Mutating a minibinder against a SnoaL-like domain-containing protein

The site on this bacterial SnoaL-like domain-containing protein poses a mixed chemical problem. Across a helix, a strand and the C-terminal loop, hydrophobic side chains lie among charged ones and exposed backbone, so a binder has to cover greasy surface while satisfying the polar groups it takes out of water.

Target sequence: MFTSPNPALNANKQVVYRILRELLDAGHWEKADELLSAEYLQHNPNAQSGRDAVVDYFTKVLKVKPQPLPERLNMKIIAVVAESDLVTVLYPRTVRDPKVAGGSYTTTWYDTWRIKDGKAVEHWDPALLGEVPDLR

Starting binder, 94 residues: SGVVKKEFEDMVELNVDQIDTYDKLIQLVRYLISMAERMLKNPDITKEEKKYLKKLKKALKKLLKEVKKAIKKGEKEITLEEAEKKFAKVFKAQ

In silico complex, binder last:
Amino acid sequence: MFTSPNPALNANKQVVYRILRELLDAGHWEKADELLSAEYLQHNPNAQSGRDAVVDYFTKVLKVKPQPLPERLNMKIIAVVAESDLVTVLYPRTVRDPKVAGGSYTTTWYDTWRIKDGKAVEHWDPALLGEVPDLR
Amino acid sequence: SGVVKKEFEDMVELNVDQIDTYDKLIQLVRYLISMAERMLKNPDITKEEKKYLKKLKKALKKLLKEVKKAIKKGEKEITLEEAEKKFAKVFKAQ
Repeated sequence: MFTSPNPALNANKQVVYRILRELLDAGHWEKADELLSAEYLQHNPNAQSGRDAVVDYFTKVLKVKPQPLPERLNMKIIAVVAESDLVTVLYPRTVRDPKVAGGSYTTTWYDTWRIKDGKAVEHWDPALLGEVPDLR
Repeated sequence: SGVVKKEFEDMVELNVDQIDTYDKLIQLVRYLISMAERMLKNPDITKEEKKYLKKLKKALKKLLKEVKKAIKKGEKEITLEEAEKKFAKVFKAQ
């Protein structure tokens, strides 16, 4: 999923793979300066822009501690699509169905990163105001 | 006071509907604890709000310990209903 026969797209997908595996899954936020630009523009209304803000959120707010790197990502992924300087990852998302007691339904989450010079410089997701960032 | 309680209840209500794993649950609990700690540093909170926030933080830390034990036992999935009950218990104790 994180490869492409196009070398530029392959490189961009690999940056995203490292973000998911090393930062988000394993909590190795000391690696953030290798993968995120200092200004890292954030379009999620619940999160601040900047690499330092992302690192502080996970290490100081969520108090995530580093774990061994996983052999497989801890998340289910529907697709990874790369075009131009963008990479989008699609995920299933299970949510409570308010019309069915004890019931749920599946919808879709996504992350889109813009990659420049081997780093993520910009991020989008479909969060609404009030959603806690990055519940995984 | 009632304003702070409603603010925390609203945060849970907006987020609990997707909590189907203990990994998501622990993240929400940690987030709420950090928000309570931030609010306790605000010089404008009343004595009643400060007292409520300290009690809420204690209840959330108790839940955090419970969730950590479940994760250590290898529990991965939680029903949405069970997640809601855990937070209802937190707010009922306040």

Nothing here is measured in a lab: both the structures and the effect of each mutation are computed predictions. Each round starts from the best design so far, and residues belong to the binder unless marked as the target's.

Round 1. N15R and K24R go in together. N15, in helix 1, hydrogen-bonds to the backbone of target G130 and V132, while K24, in helix 2, rests against target R136. The pair makes for a worse predicted binder and is dropped. The binder sits differently, with R15 forming a salt bridge to target E122 near the like-charged target R114, and R24 bonding to the backbone of target P45. Arginine may be too long for the asparagine's place.

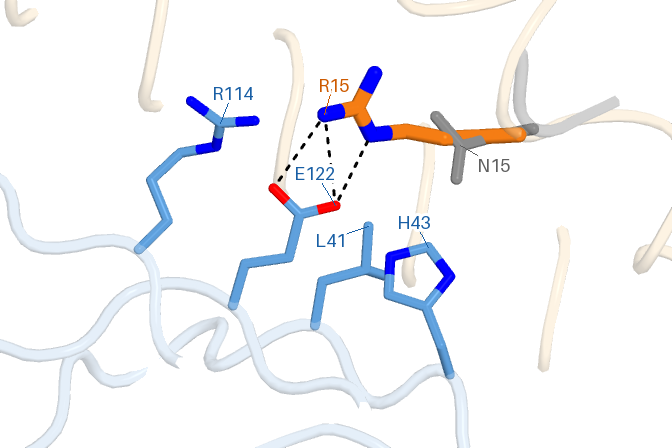
N15R with the old binder laid onto the new pose, showing the old side chain in gray, the new one in orange, and target L41, H43, R114 and E122 in blue. Only one of the repeated predictions is pictured each time, with dashes for its possible hydrogen bonds; the text follows the consensus of the predictions, so the two can differ.

Round 2. L28I alters a helix 2 leucine that only grazes target V132 and L135. Per the model, it probably leaves affinity about the same, so L28 stays. I28 packs against both residues, and K24 and Q27 reach target L135, but the added contacts bring no evident benefit.

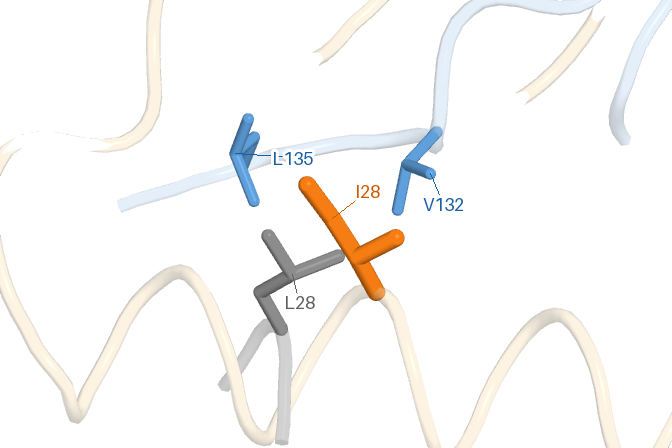
L28I beside target V132 and L135.

Round 3. D17N accompanies K24E. D17, in helix 1, meets target R96 through packing, a salt bridge and a backbone-to-backbone hydrogen bond, and K24 touches target R136. Under these mutations, predicted binding is far worse, and neither is kept. The model cannot place the binder reliably. Losing the charge facing target R96 may contribute, though K24E could also be responsible.

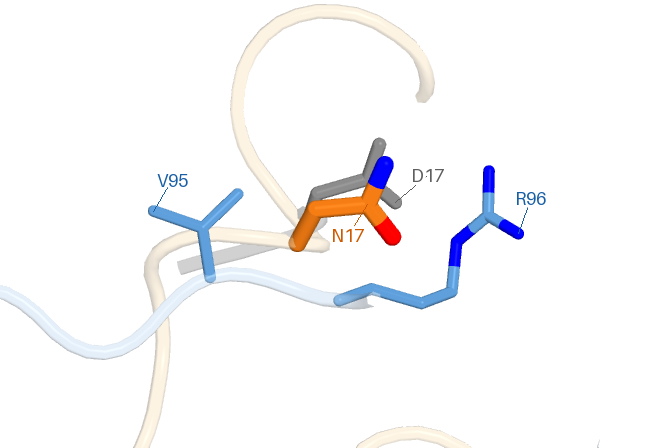
D17N laid onto the earlier pose, near target V95 and R96.

Round 4. I19V shortens a loop residue that brushes target L135, and Y31Q replaces a helix 2 ring lying against target Y57 and V132. Applied to the best design so far, the pair strongly disfavors modelled binding and is discarded. No dependable pose emerges, perhaps because both mutations remove hydrophobic surface.

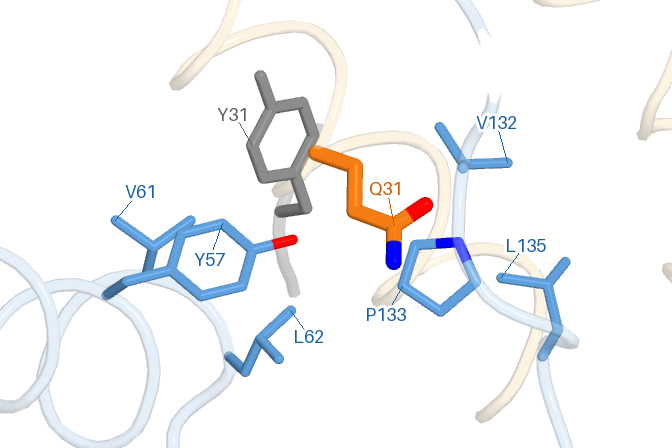
Y31Q among target Y57, V61, L62, V132, P133 and L135.

Round 5. D17T and K24T put threonines at the positions touching target R96 and R136, respectively. They make for a far worse predicted binder and are set aside. The binding geometry is uncertain. Threonine cannot form a salt bridge and tends to suit helices poorly, and either property could matter.

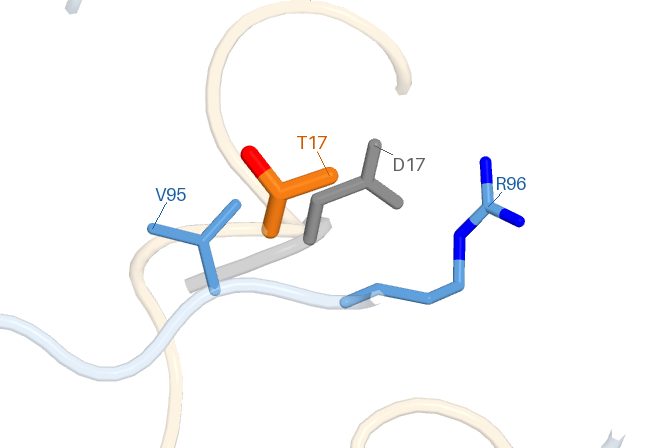
D17T overlaid on the earlier pose, with target V95 and R96.

Round 6. L80Q makes a helix 4 residue polar where it leans on target R96. Per the model, affinity probably changes little, and L80 remains. Q80 keeps the contact, suggesting that either side chain can lie along the arginine.

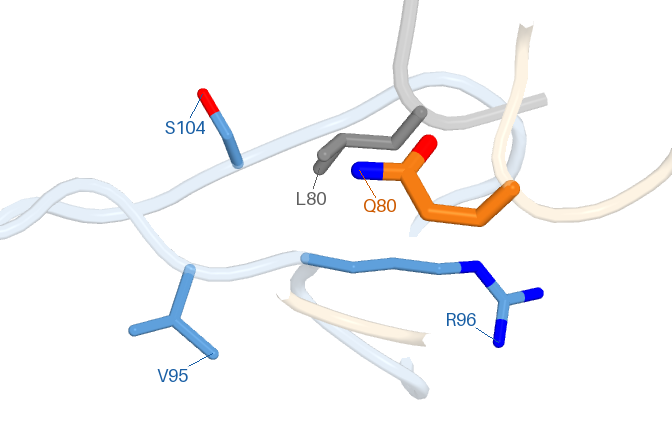
L80Q near target V95, R96 and S104.

Round 7. N15G removes the side chain that bonds to the backbone of target G130 and V132 and packs against target E131 and V132. Under this mutation, computed binding is far worse, so N15 stays. G15 merely skims target L135, although L28 now meets target V132. The lost hydrogen bonds are a likely cause, and glycine may also loosen the helix.

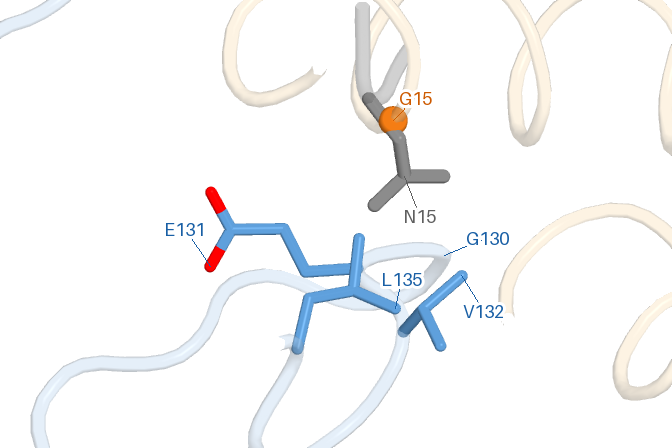
N15G facing target G130, E131, V132 and L135.

Round 8. D17N, Q18H, L28D and R30N arrive together. D17 pairs with target R96, Q18 in helix 1 hydrogen-bonds to target R93, L28 grazes target V132 and L135, and R30 in helix 2 touches target L62. The set strongly disfavors predicted binding and is dropped. The model settles on no clear arrangement. Aspartate at 28, facing hydrophobic residues, is one suspect among several.

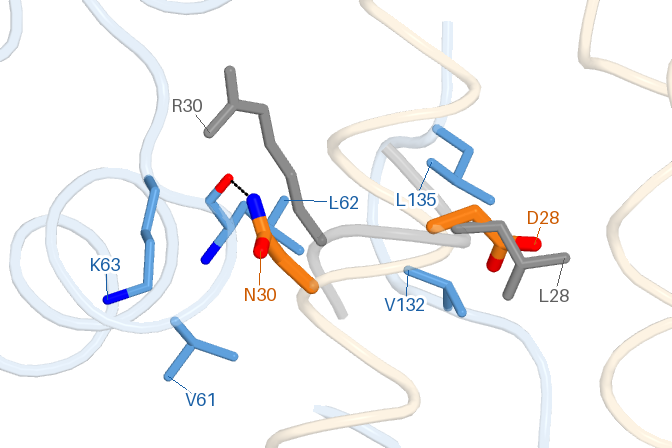
R30N and L28D with target V61, L62, K63, V132 and L135.

Round 9. N15Q adds one methylene to the side chain that bonds to the target loop's backbone. It makes for a far worse binder in the prediction and is not kept. No reliable pose results. Since the amide is still present, its reach probably matters.

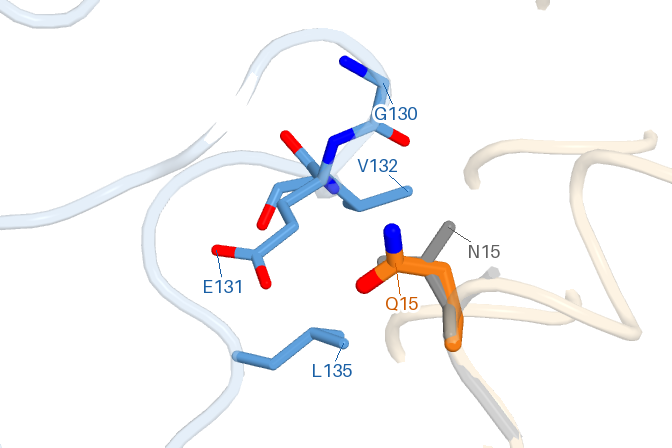
N15Q laid onto the earlier pose, beside target G130, E131 and V132.

Round 10. N15L replaces the same partner of target G130 and V132 with a hydrocarbon of similar size. Per the model, this probably lowers affinity sharply, and N15 remains. The binder's placement is again uncertain. Taken with glycine and glutamine, leucine suggests that the position needs hydrogen bonding at just asparagine's length.

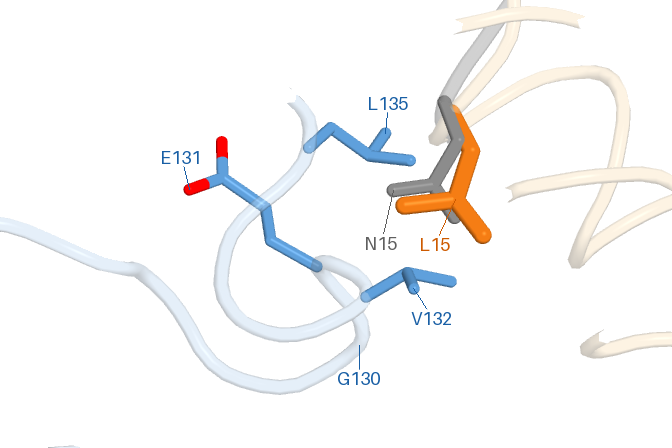
N15L overlaid on the earlier pose, beside target G130, E131 and V132.

Round 11. D20Q changes a loop residue with no lasting target contact, and L28R changes the leucine near target V132 and L135. Under the pair, predicted binding is far worse, and both are discarded. There is no trustworthy pose to inspect, but a long, charged side chain plausibly fits that hydrophobic patch badly.

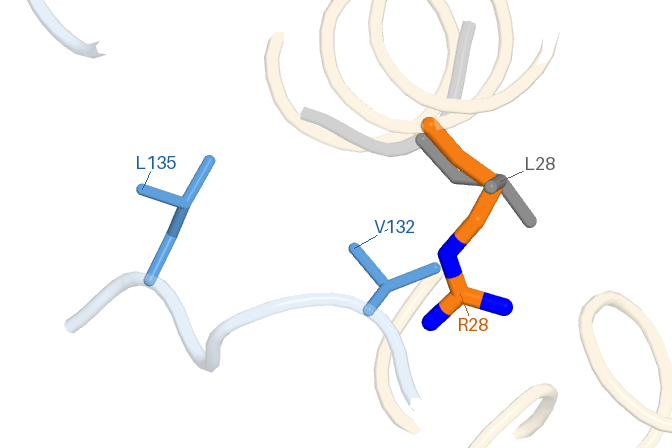
L28R next to target V132 and L135.

Round 12. Q27K replaces a helix 2 glutamine that hydrogen-bonds to the backbone of target R136. Applied to the best design so far, it favors predicted binding and is carried forward. K27 keeps that bond, and K24 gains packing against target L135. The positive charge may suit the nearby target D134 and the carboxylate ending the target chain.

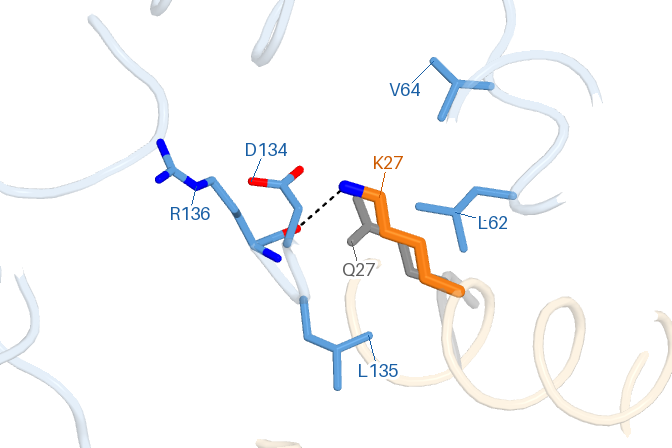
Q27K with target L62, V64, D134, L135 and R136.

Round 13. N15Y, K24R, K27S and R30E are combined. N15 bonds to the target loop, K24 touches target L135 and R136, K27 bonds to the backbone of target R136, and R30 rests on target L62. The combination makes for a far worse modelled binder and is dropped. No convincing pose appears. Losing N15 could be enough, judging by its single mutations, but it is not isolated here.

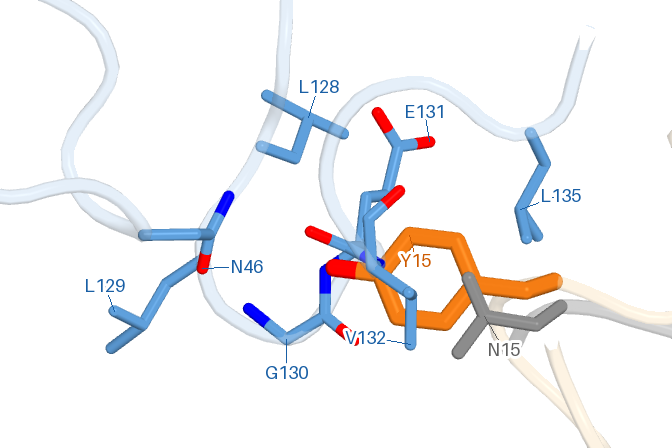
N15Y laid onto the earlier pose, near target N46, G130, E131 and V132.

Round 14. Q18L comes with L28V. Q18 hydrogen-bonds to target R93 and touches target L135, while L28 lightly meets target V132 and L135. Per the model, the pair probably boosts affinity, and it becomes the best design so far. L18 lies against target R93, V95, E131 and L135, and V28 packs against target V132 and L135. Elsewhere, K27 gains contact with target D134 and L135 and R30 bonds to the backbone of target L62, while Y31 and S34 lose interactions with target V61. Broader hydrophobic packing may outweigh the lost hydrogen bonds, though neither mutation can be credited alone.

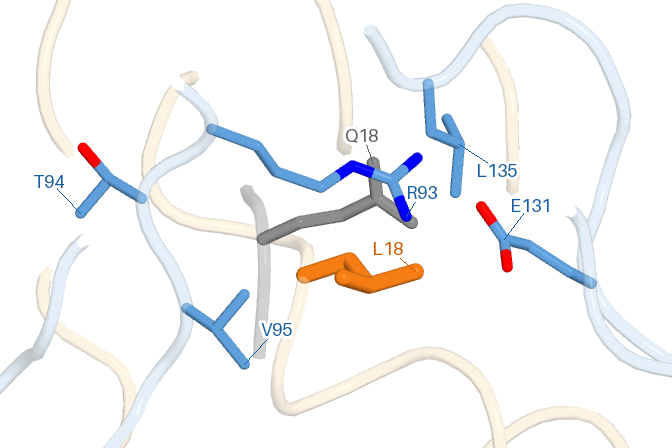
Q18L among target R93, T94, V95, E131 and L135.

Round 15. K24W puts a large aromatic group where lysine touches target L135 and bonds to the backbone of target R136. Under this mutation, computed binding is essentially unaffected, so K24 stays. W24 covers both residues and L14 reaches target L128 and E131, but D17 loses its packing and salt bridge with target R96. The gains and losses may cancel.

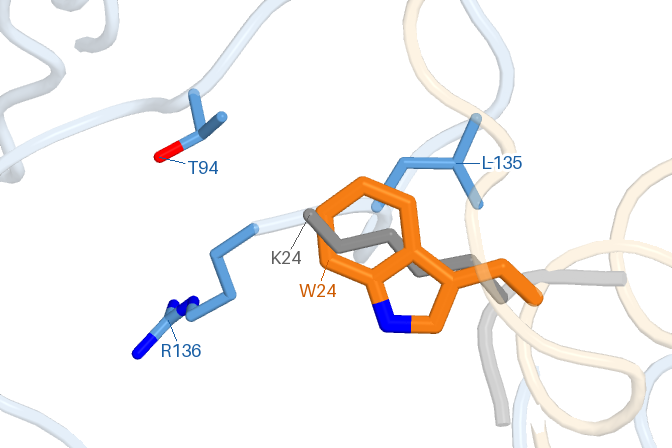
K24W beside target T94, L135 and R136.

Round 16. N15Y, D17E, K27N and V28I go in together. N15 bonds to the target loop, D17 and K27 form salt bridges with target R96 and D134, respectively, and V28 touches target V132 and L135. The set strongly disfavors predicted binding and is discarded. The pose is unresolved, possibly because several polar contacts are disturbed at once.

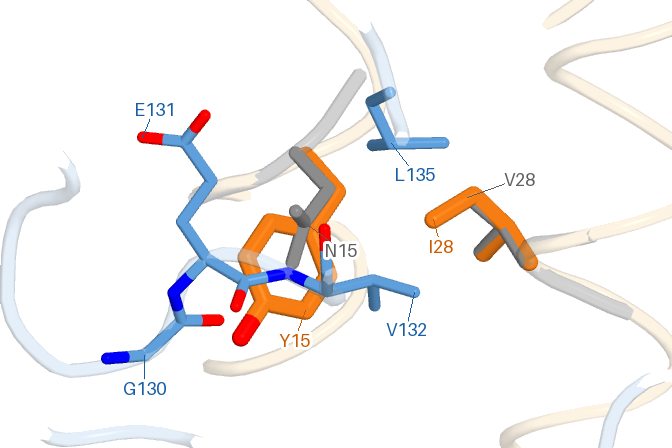
N15Y and V28I overlaid on the earlier pose, with target G130, E131, V132 and L135.

Round 17. V16I, V28L, Y31F and M35Q are combined. V16 in helix 1 and M35 in helix 2 have no consistent target contact, V28 touches target V132 and L135, and Y31 lies against target Y57 and V132. Together they make for a better predicted binder, and all are kept. F31 packs against target V132 and P133, L28 meets target V132, I16 grazes target R96, and Q35 still has no steady partner. I19 gains a backbone hydrogen bond to target R96 as D17 loses its salt bridge. Phenylalanine may suit the nonpolar valine and proline, but the contacts do not single out a cause.

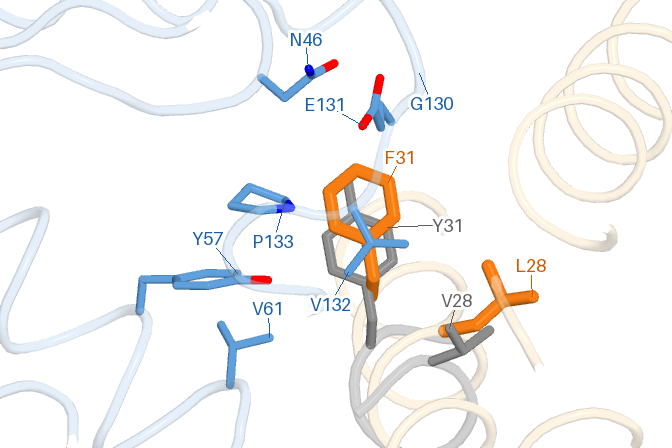
Y31F and V28L with target Y57, V61, V132 and P133.

The overall best is the round 17 design, which has a confidently modelled interface and is predicted to bind far better than the start. It carries V16I, Q18L, Q27K, Y31F and M35Q, with position 28 back at leucine.

Final sequence: SGVVKKEFEDMVELNIDLIDTYDKLIKLVRFLISQAERMLKNPDITKEEKKYLKKLKKALKKLLKEVKKAIKKGEKEITLEEAEKKFAKVFKAQ

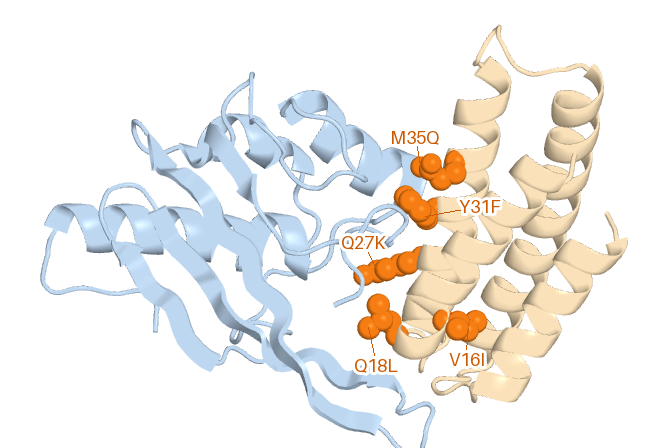
The whole final complex, with the target in pale blue, the binder in pale orange and the side chains that differ from the start as orange spheres.

The predictions favor a binder that holds the target's C-terminal loop with precise hydrogen bonds surrounded by hydrophobic packing. The clearest preference is asparagine at 15, bonding to the backbone of target G130 and V132. Lysine is favored at 27, near target D134. Leucine at 18, an aliphatic residue at 28 and phenylalanine at 31 cover target V95, V132, P133 and L135, although their gains come only in combinations. R30 and S34 rest on the target helix, while the backbones of D17, I19 and I78 hold target R96, where the D17 salt bridge appears dispensable. Position 24 tolerates tryptophan and position 80 glutamine, without gain. The predictions argue against replacing N15 and, less certainly because other mutations come along, against replacing D17, placing a charge at 28 or removing the ring at 31.